The binder in this study covered a largely helical patch of a carrier domain-containing protein from Actinomycetes. Acidic side chains and small serines and alanines line the patch, with hydrophobic groups among them and in the flanking loops. Every structure and binding outcome here was computed, not measured.

Target sequence: MSMGSPRSLASETINRFLVRAGKNTDVTPETSLYAEGLGLDSLETAELSSMLEDDLTRDPFSEGIMAATIGEILDFYSAEEPASA

The starting binder, a 94-residue minibinder: NSEDEILEKMKNFFIKLYKKYLGDYPFEEAKELLKILVEAFDTGKLEELFELDESDRLIILSLMKDFVKYSKKNKISFEMMKKLFYIILKEVLQ

Backbone model:
Amino acid sequence: MSMGSPRSLASETINRFLVRAGKNTDVTPETSLYAEGLGLDSLETAELSSMLEDDLTRDPFSEGIMAATIGEILDFYSAEEPASA
Amino acid sequence: NSEDEILEKMKNFFIKLYKKYLGDYPFEEAKELLKILVEAFDTGKLEELFELDESDRLIILSLMKDFVKYSKKNKISFEMMKKLFYIILKEVLQ
């Protein structure tokens, strides 16, 4: 089965998290994780970090990158994409 | 009741996490880090964690991630997990 890019897979993981956490799934890369947007608390952020780690091996939060928006999470995984020939 | 049994199970696991991640901290320093978690929980804002040194922030995140992973393995709902974590933090901070 063809798998998407790391960025695309991360987007799918984020969507599953939003559904599980009862958050609005109608998000864009500009959507804030904080009170102005999704309003994640510390435990919700830890769950998102855990789901990303489980699905993609790495996550930005565990590497000290405190992403503030959906797009910043996705950009972390765009940097993981292998160099295109 | 079922909630009390789950609370004790999660509390026992939290004690293991405390030893694993915070056991080398002086007690008052570990207590202060836990107070910051309680405040983040009470306000619903992640940015309170940004006030920590990077190493302290990563230790706290690791503790929370292990708590979350254990909760998922035990099929505890997300809402119940949040409730239990808050209760446990308040008990530790007494």

Each round mutated the parent sequence, meaning the best design so far, and mutations were carried forward only where noted. Mutations always refer to the binder.

## Round 1: positions 50 and 65

The opening mutations were F to W at position 50 and K to V at position 65. F50 had rested on target Y34 and M66, while K65 hydrogen-bonded to target S49 and S62 and formed salt bridges with E53 and D59. Predicted binding dropped sharply, and no reliable pose emerged. Valine cannot make those polar links, though the bulkier tryptophan may share the blame.

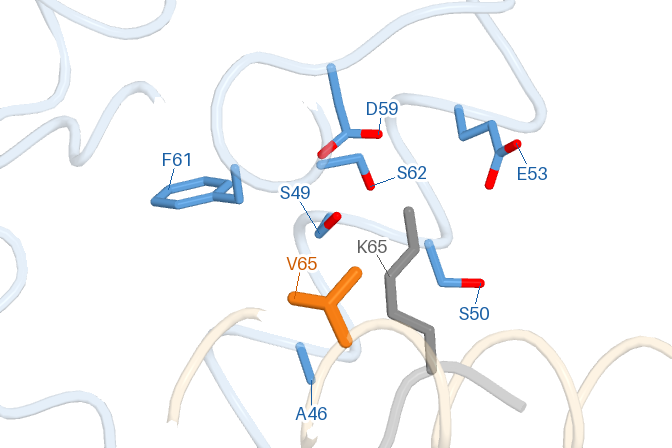
K to V at position 65 near target S49, E53, D59 and S62, with the old side chain gray, the new one orange and target residues blue. In every panel, a dashed line is a polar contact in that particular model; the text counts only contacts that most of the models share.

## Round 2: positions 65 and 82

K to M at position 65 came with K to H at position 82. The first lysine had paired with target E53 and D59, the second with D41 and E44. The design became a much weaker binder in the prediction, with no dependable placement. Losing positive charge opposite both acidic clusters was the likely cause.

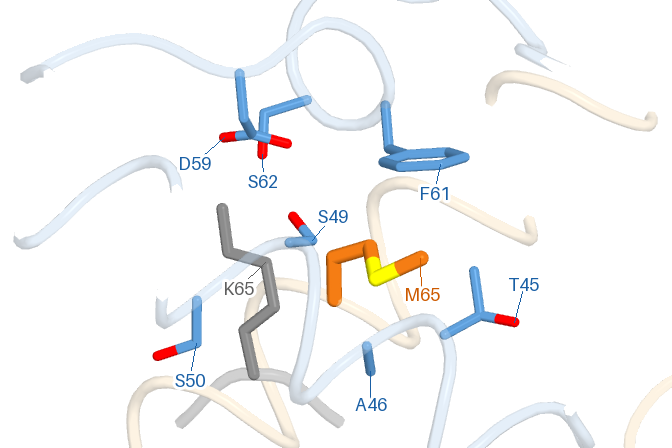
K to M at position 65, beside target S49, D59 and S62.

## Round 3: position 58

L to D at position 58 replaced a leucine lying against target S62. The computed advantage went to the parent sequence by a wide margin, and the variant's pose was uncertain. A short, negative side chain probably suited this already acidic surface poorly.

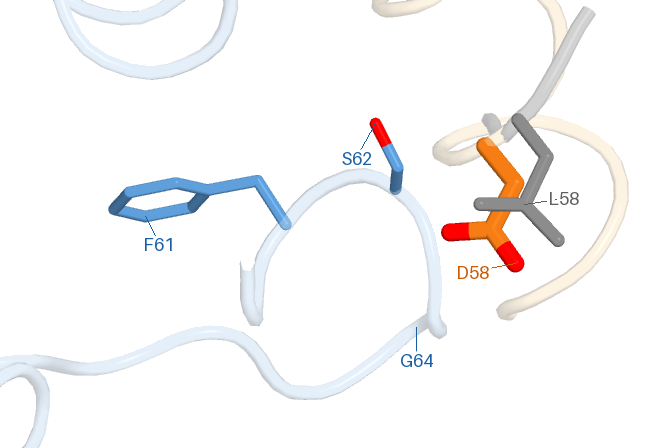
L to D at position 58, with target F61, S62 and G64.

## Round 4: position 41

F to Y at position 41 added a hydroxyl to a ring that sat on target L43. The variant was expected to grip about as tightly as the parent sequence, which was retained. The tyrosine only grazed target D41. Elsewhere, binder E54 gained contact with target G64 and binder K72 lost its salt bridge to D54, so the shifts may have canceled out.

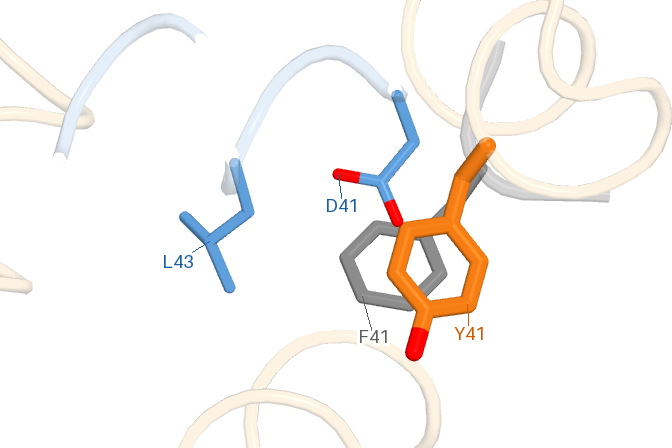
F to Y at position 41, near target D41 and L43.

## Round 5: positions 44 and 65

This round combined G to H at position 44 with K to T at position 65. The loop glycine had brushed target G39, L40 and D41, and the lysine had reached E53 and D59. The variant was predicted to bind far less tightly, and could not be placed with confidence. Threonine is polar but short and uncharged, and histidine may also have crowded the loop.

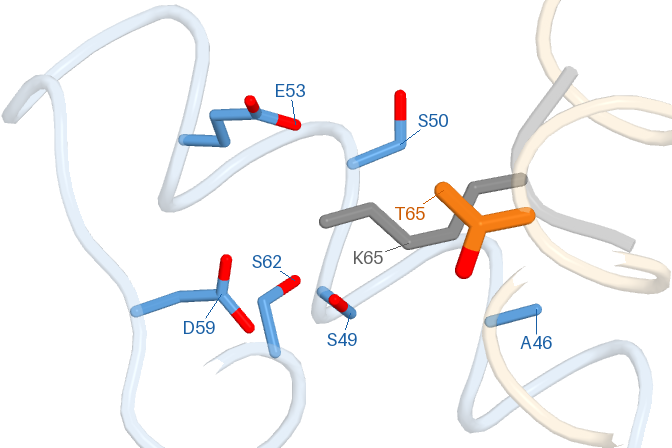
K to T at position 65, facing target S49, E53, D59 and S62.

## Round 6: position 58

L to F at position 58 put an aromatic ring where leucine had met target S62. Modelled binding fell. The phenylalanine found no consistent partner, suggesting that this spot needed the right shape as well as hydrophobicity.

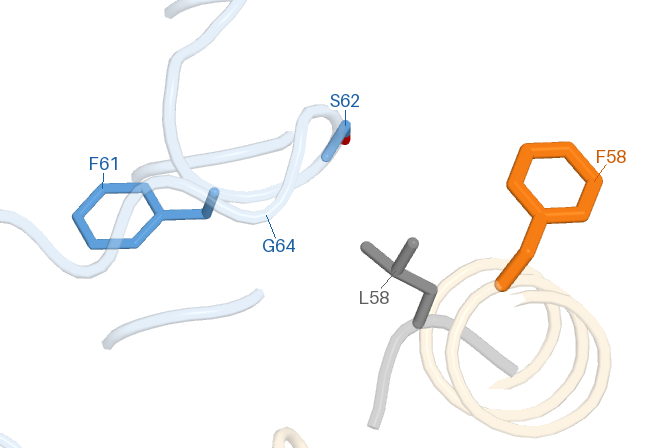
L to F at position 58, beside target F61, S62 and G64.

## Round 7: positions 61 and 78

Next came L to S at position 61 and F to Y at position 78. L61 had lain against target A46 and F61, and F78 against target A21, E44 and E47. The result was a far weaker predicted binder with no trustworthy pose. Serine gave up hydrophobic bulk and tyrosine demanded more room; either could have mattered.

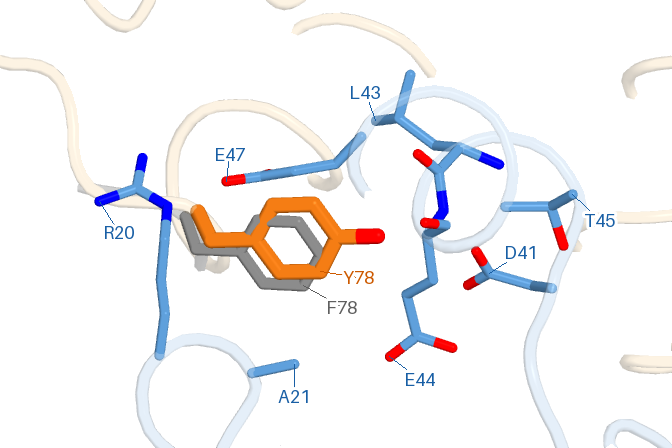
F to Y at position 78 near target A21, E44 and E47, with the variant overlaid on the parent's pose.

## Round 8: positions 81 and 85

M to Q at position 81 and F to R at position 85 changed residues that both pressed on target L43. The predicted comparison favored the parent sequence, and the variant's placement was unresolved. Polar side chains presumably made a poor cover for that leucine.

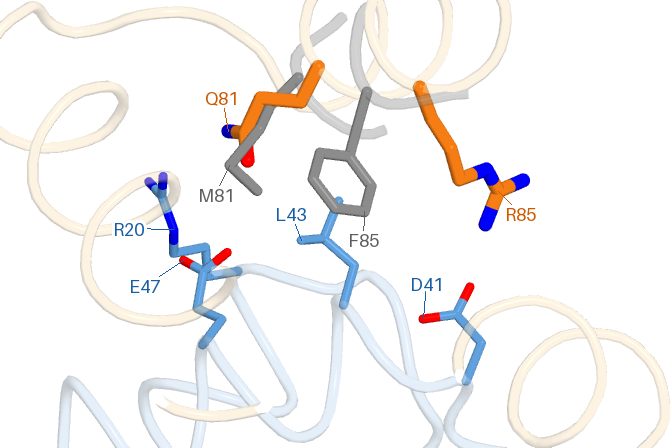
M to Q at position 81 and F to R at position 85 near target L43, with the variant overlaid on the parent's pose.

## Round 9: positions 72 and 78

K to V at position 72 accompanied F to H at position 78. K72 had formed a salt bridge with target D54, and F78 had touched A21, E44 and E47. The variant was expected to grip more tightly, and it became the parent sequence.

The valine merely skimmed target R20, but the histidine stayed against A21 and E44 and hydrogen-bonded to both E44 and E47. A polar ring plausibly suited those glutamates better, although neither mutation was tested alone.

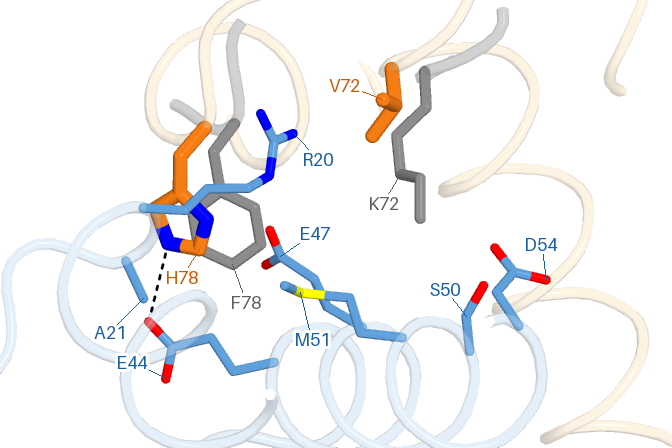
K to V at position 72 and F to H at position 78, with target R20, A21, E44, E47 and D54.

## Round 10: position 65

K to H at position 65 altered only the lysine linked to target S49, S62, E53 and D59. The computation had this variant binding far less tightly, without a credible pose. With no second mutation involved, lysine's reach and charge looked like the missing ingredients, as they were with valine, methionine and threonine.

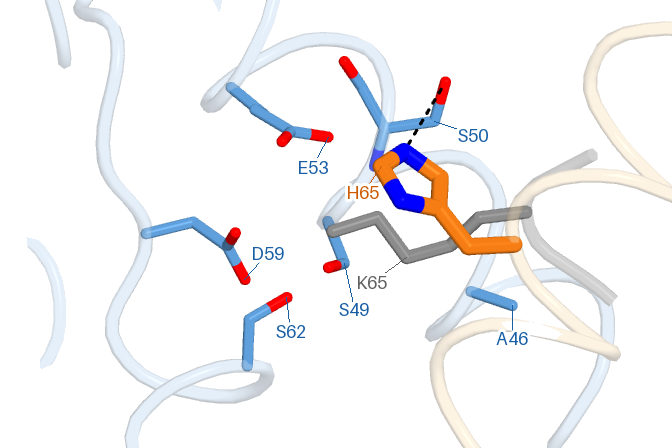
K to H at position 65, among target S49, E53, D59 and S62.

## Round 11: position 57

R to K at position 57 exchanged basic residues at a contact with target M66. Predicted binding declined. The lysine still lay on M66, so the contacts did not explain the loss.

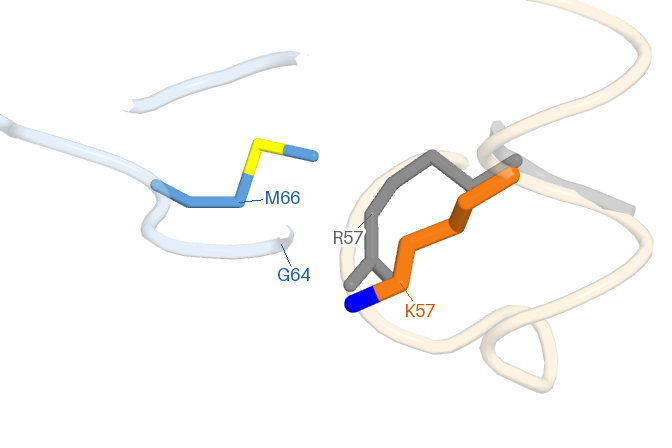
R to K at position 57, near target G64 and M66.

## Round 12: position 78

H to Y at position 78 replaced the ring that touched target A21 and hydrogen-bonded to E44 and E47. This made a much weaker binder in the model. Tyrosine lay against E44 and bonded to its backbone but lost A21 and E47, while binder K82 also lost its packing on E44. The larger ring apparently could not reproduce histidine's geometry.

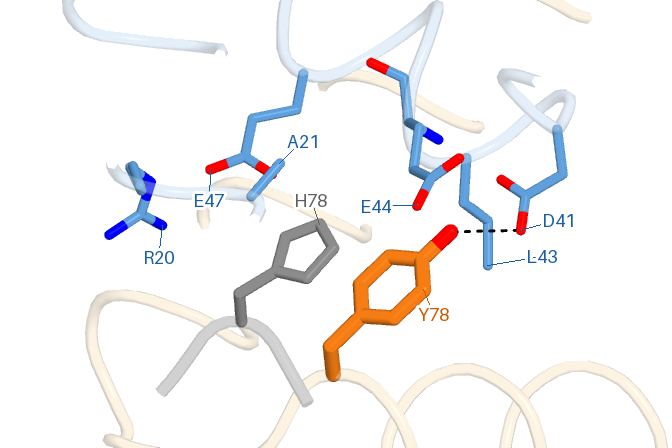
H to Y at position 78, with target A21, E44 and E47.

## Round 13: positions 40 and 76

A to N at position 40 was paired with I to E at position 76. The alanine had no regular partner, and the isoleucine lightly touched target R20. The parent sequence held a large computed advantage.

The asparagine and the backbone of binder G44 each hydrogen-bonded to target S42, while the glutamate made no lasting contact. However, binder H78 lost target A21 and its bond to E44, and binder M64 lost target A46. The new bonds may have come at the cost of fit elsewhere.

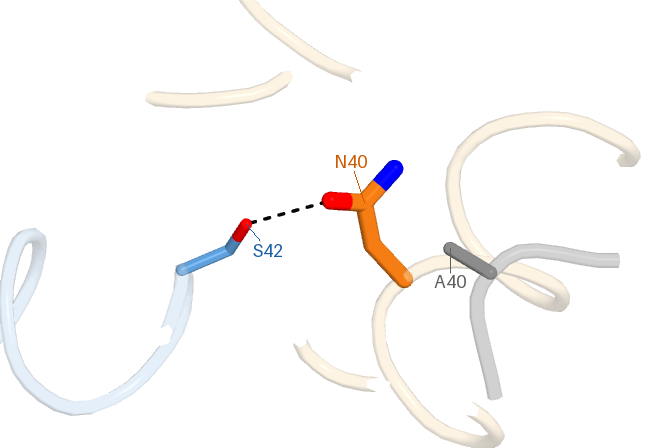
A to N at position 40 beside target S42, with the old binder overlaid on the new pose.

## Round 14: position 40

A to S at position 40 added a hydroxyl where alanine had made no consistent contact. The expected grip tightened, and this variant became the parent sequence. Serine only just reached target S42, too faint a contact to explain the gain, though a small polar group may fit well there.

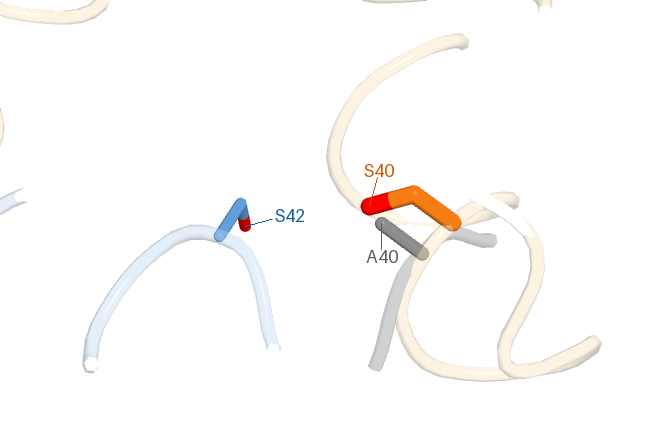
A to S at position 40, next to target S42.

## Round 15: positions 58 and 81

L to R at position 58 and M to A at position 81 replaced residues resting on target S62 and L43, respectively. The variant was predicted to bind less tightly. Both new side chains kept only glancing contact with those partners, so looser packing at either site could have been responsible.

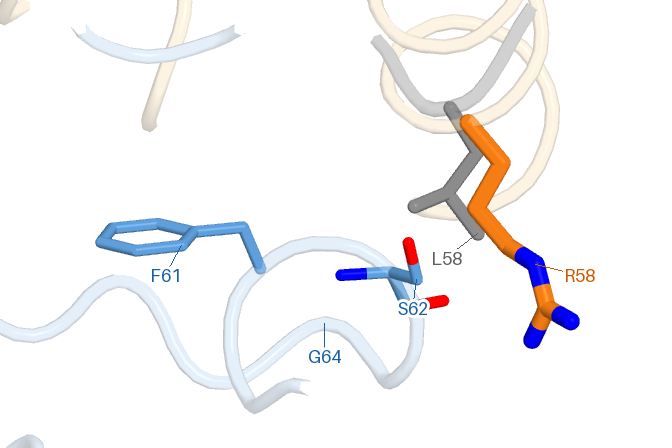
L to R at position 58, near target F61, S62 and G64.

## Round 16: positions 54 and 61

E to L at position 54 came with L to V at position 61. E54 had grazed target E63 and G64, while L61 sat on target A46 and F61. Computed binding fell steeply.

The new leucine settled on target G64, but the valine lost A46 and hardly reached F61. Binder L58 moved from target S62 to E63, and binder H78 left A21 for D41 and L43. Either mutation could have shifted the binder out of its seat.

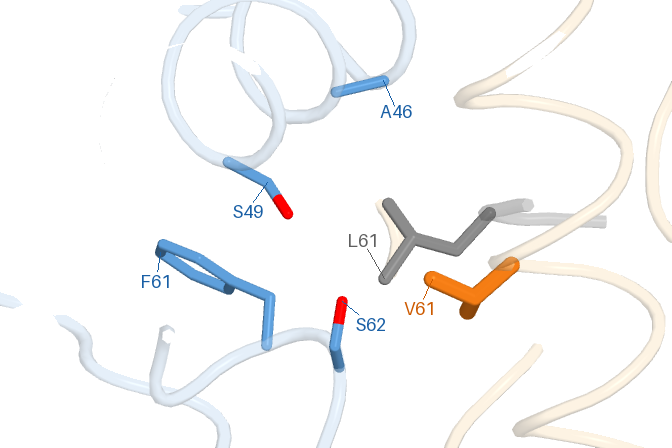
L to V at position 61, with target A46 and F61.

## Round 17: positions 78 and 85

The mutations here were H to L at position 78 and F to M at position 85. H78 had hydrogen-bonded to target E44 and E47, and F85 had covered L43. The design became a far weaker predicted binder.

Leucine touched E44 without hydrogen bonding, and methionine found no stable partner. Binder V68 and M81 also came off target L43, so lost polar bonds and a loosened hydrophobic cluster may both have contributed.

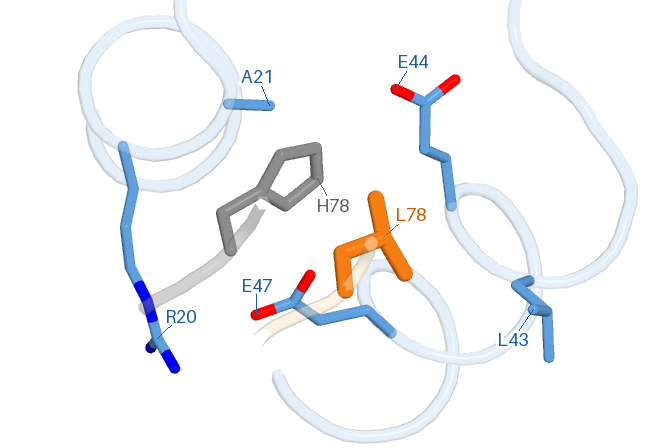
H to L at position 78, among target A21, E44 and E47.

## Round 18: positions 46 and 49

L to M at position 46 joined L to Y at position 49. L46 had contacted target Y34 and S42, while L49 scarcely reached S42. The predicted advantage went to the variant, and both mutations were kept.

Methionine retained its predecessor's partners and added target D41, and tyrosine lay against S42 and M66. Binder S40 gained a hydrogen bond to the backbone of target S42, though binder V68 lost L43. The longer side chains probably filled this edge better, but their separate effects were unknown.

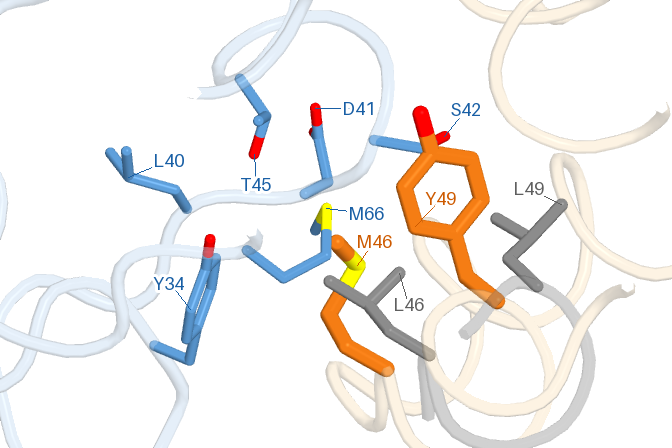
L to M at position 46 and L to Y at position 49, with target Y34, D41, S42 and M66.

## What the target wanted

The best design came from round 18 and carried S40, M46, Y49, V72 and H78. It was predicted to bind far better than the start, with a confidently modelled interface.

Final sequence: NSEDEILEKMKNFFIKLYKKYLGDYPFEEAKELLKILVESFDTGKMEEYFELDESDRLIILSLMKDFVKYSVKNKISHEMMKKLFYIILKEVLQ

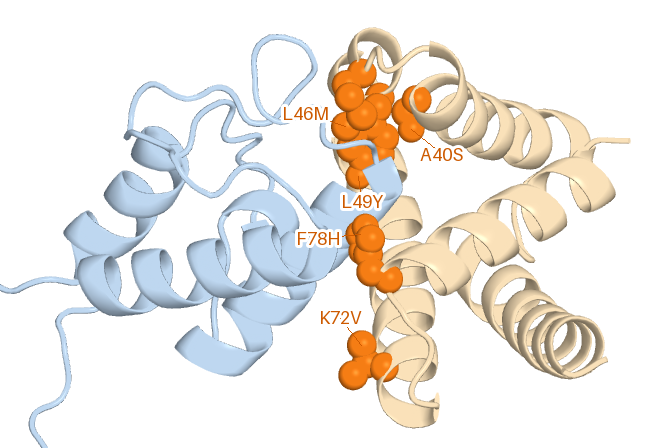
The final complex, with the target pale blue, the binder pale orange and side chains that differ from the start as orange spheres.

The predictions favored long, positive side chains opposite the target's acids: binder K65 at E53 and D59, and, on thinner evidence, K82 at D41 and E44. At position 78 they favored histidine, a compact ring able to hydrogen-bond to target E44 and E47.

Hydrophobic packing carried much of the rest. Binder F41, M64, M81 and F85 surrounded target L43, L61 sat on target A46 and F61, and L58 met S62. Binder M46, Y49, F50 and R57 together covered target Y34, S42 and M66, with a small serine at position 40 bonding to S42.

The predictions argued against replacing K65, L58 or R57, and against tyrosine at position 78. From paired mutations alone, they also discouraged shrinking L61 or making the side chains around target L43 smaller or polar.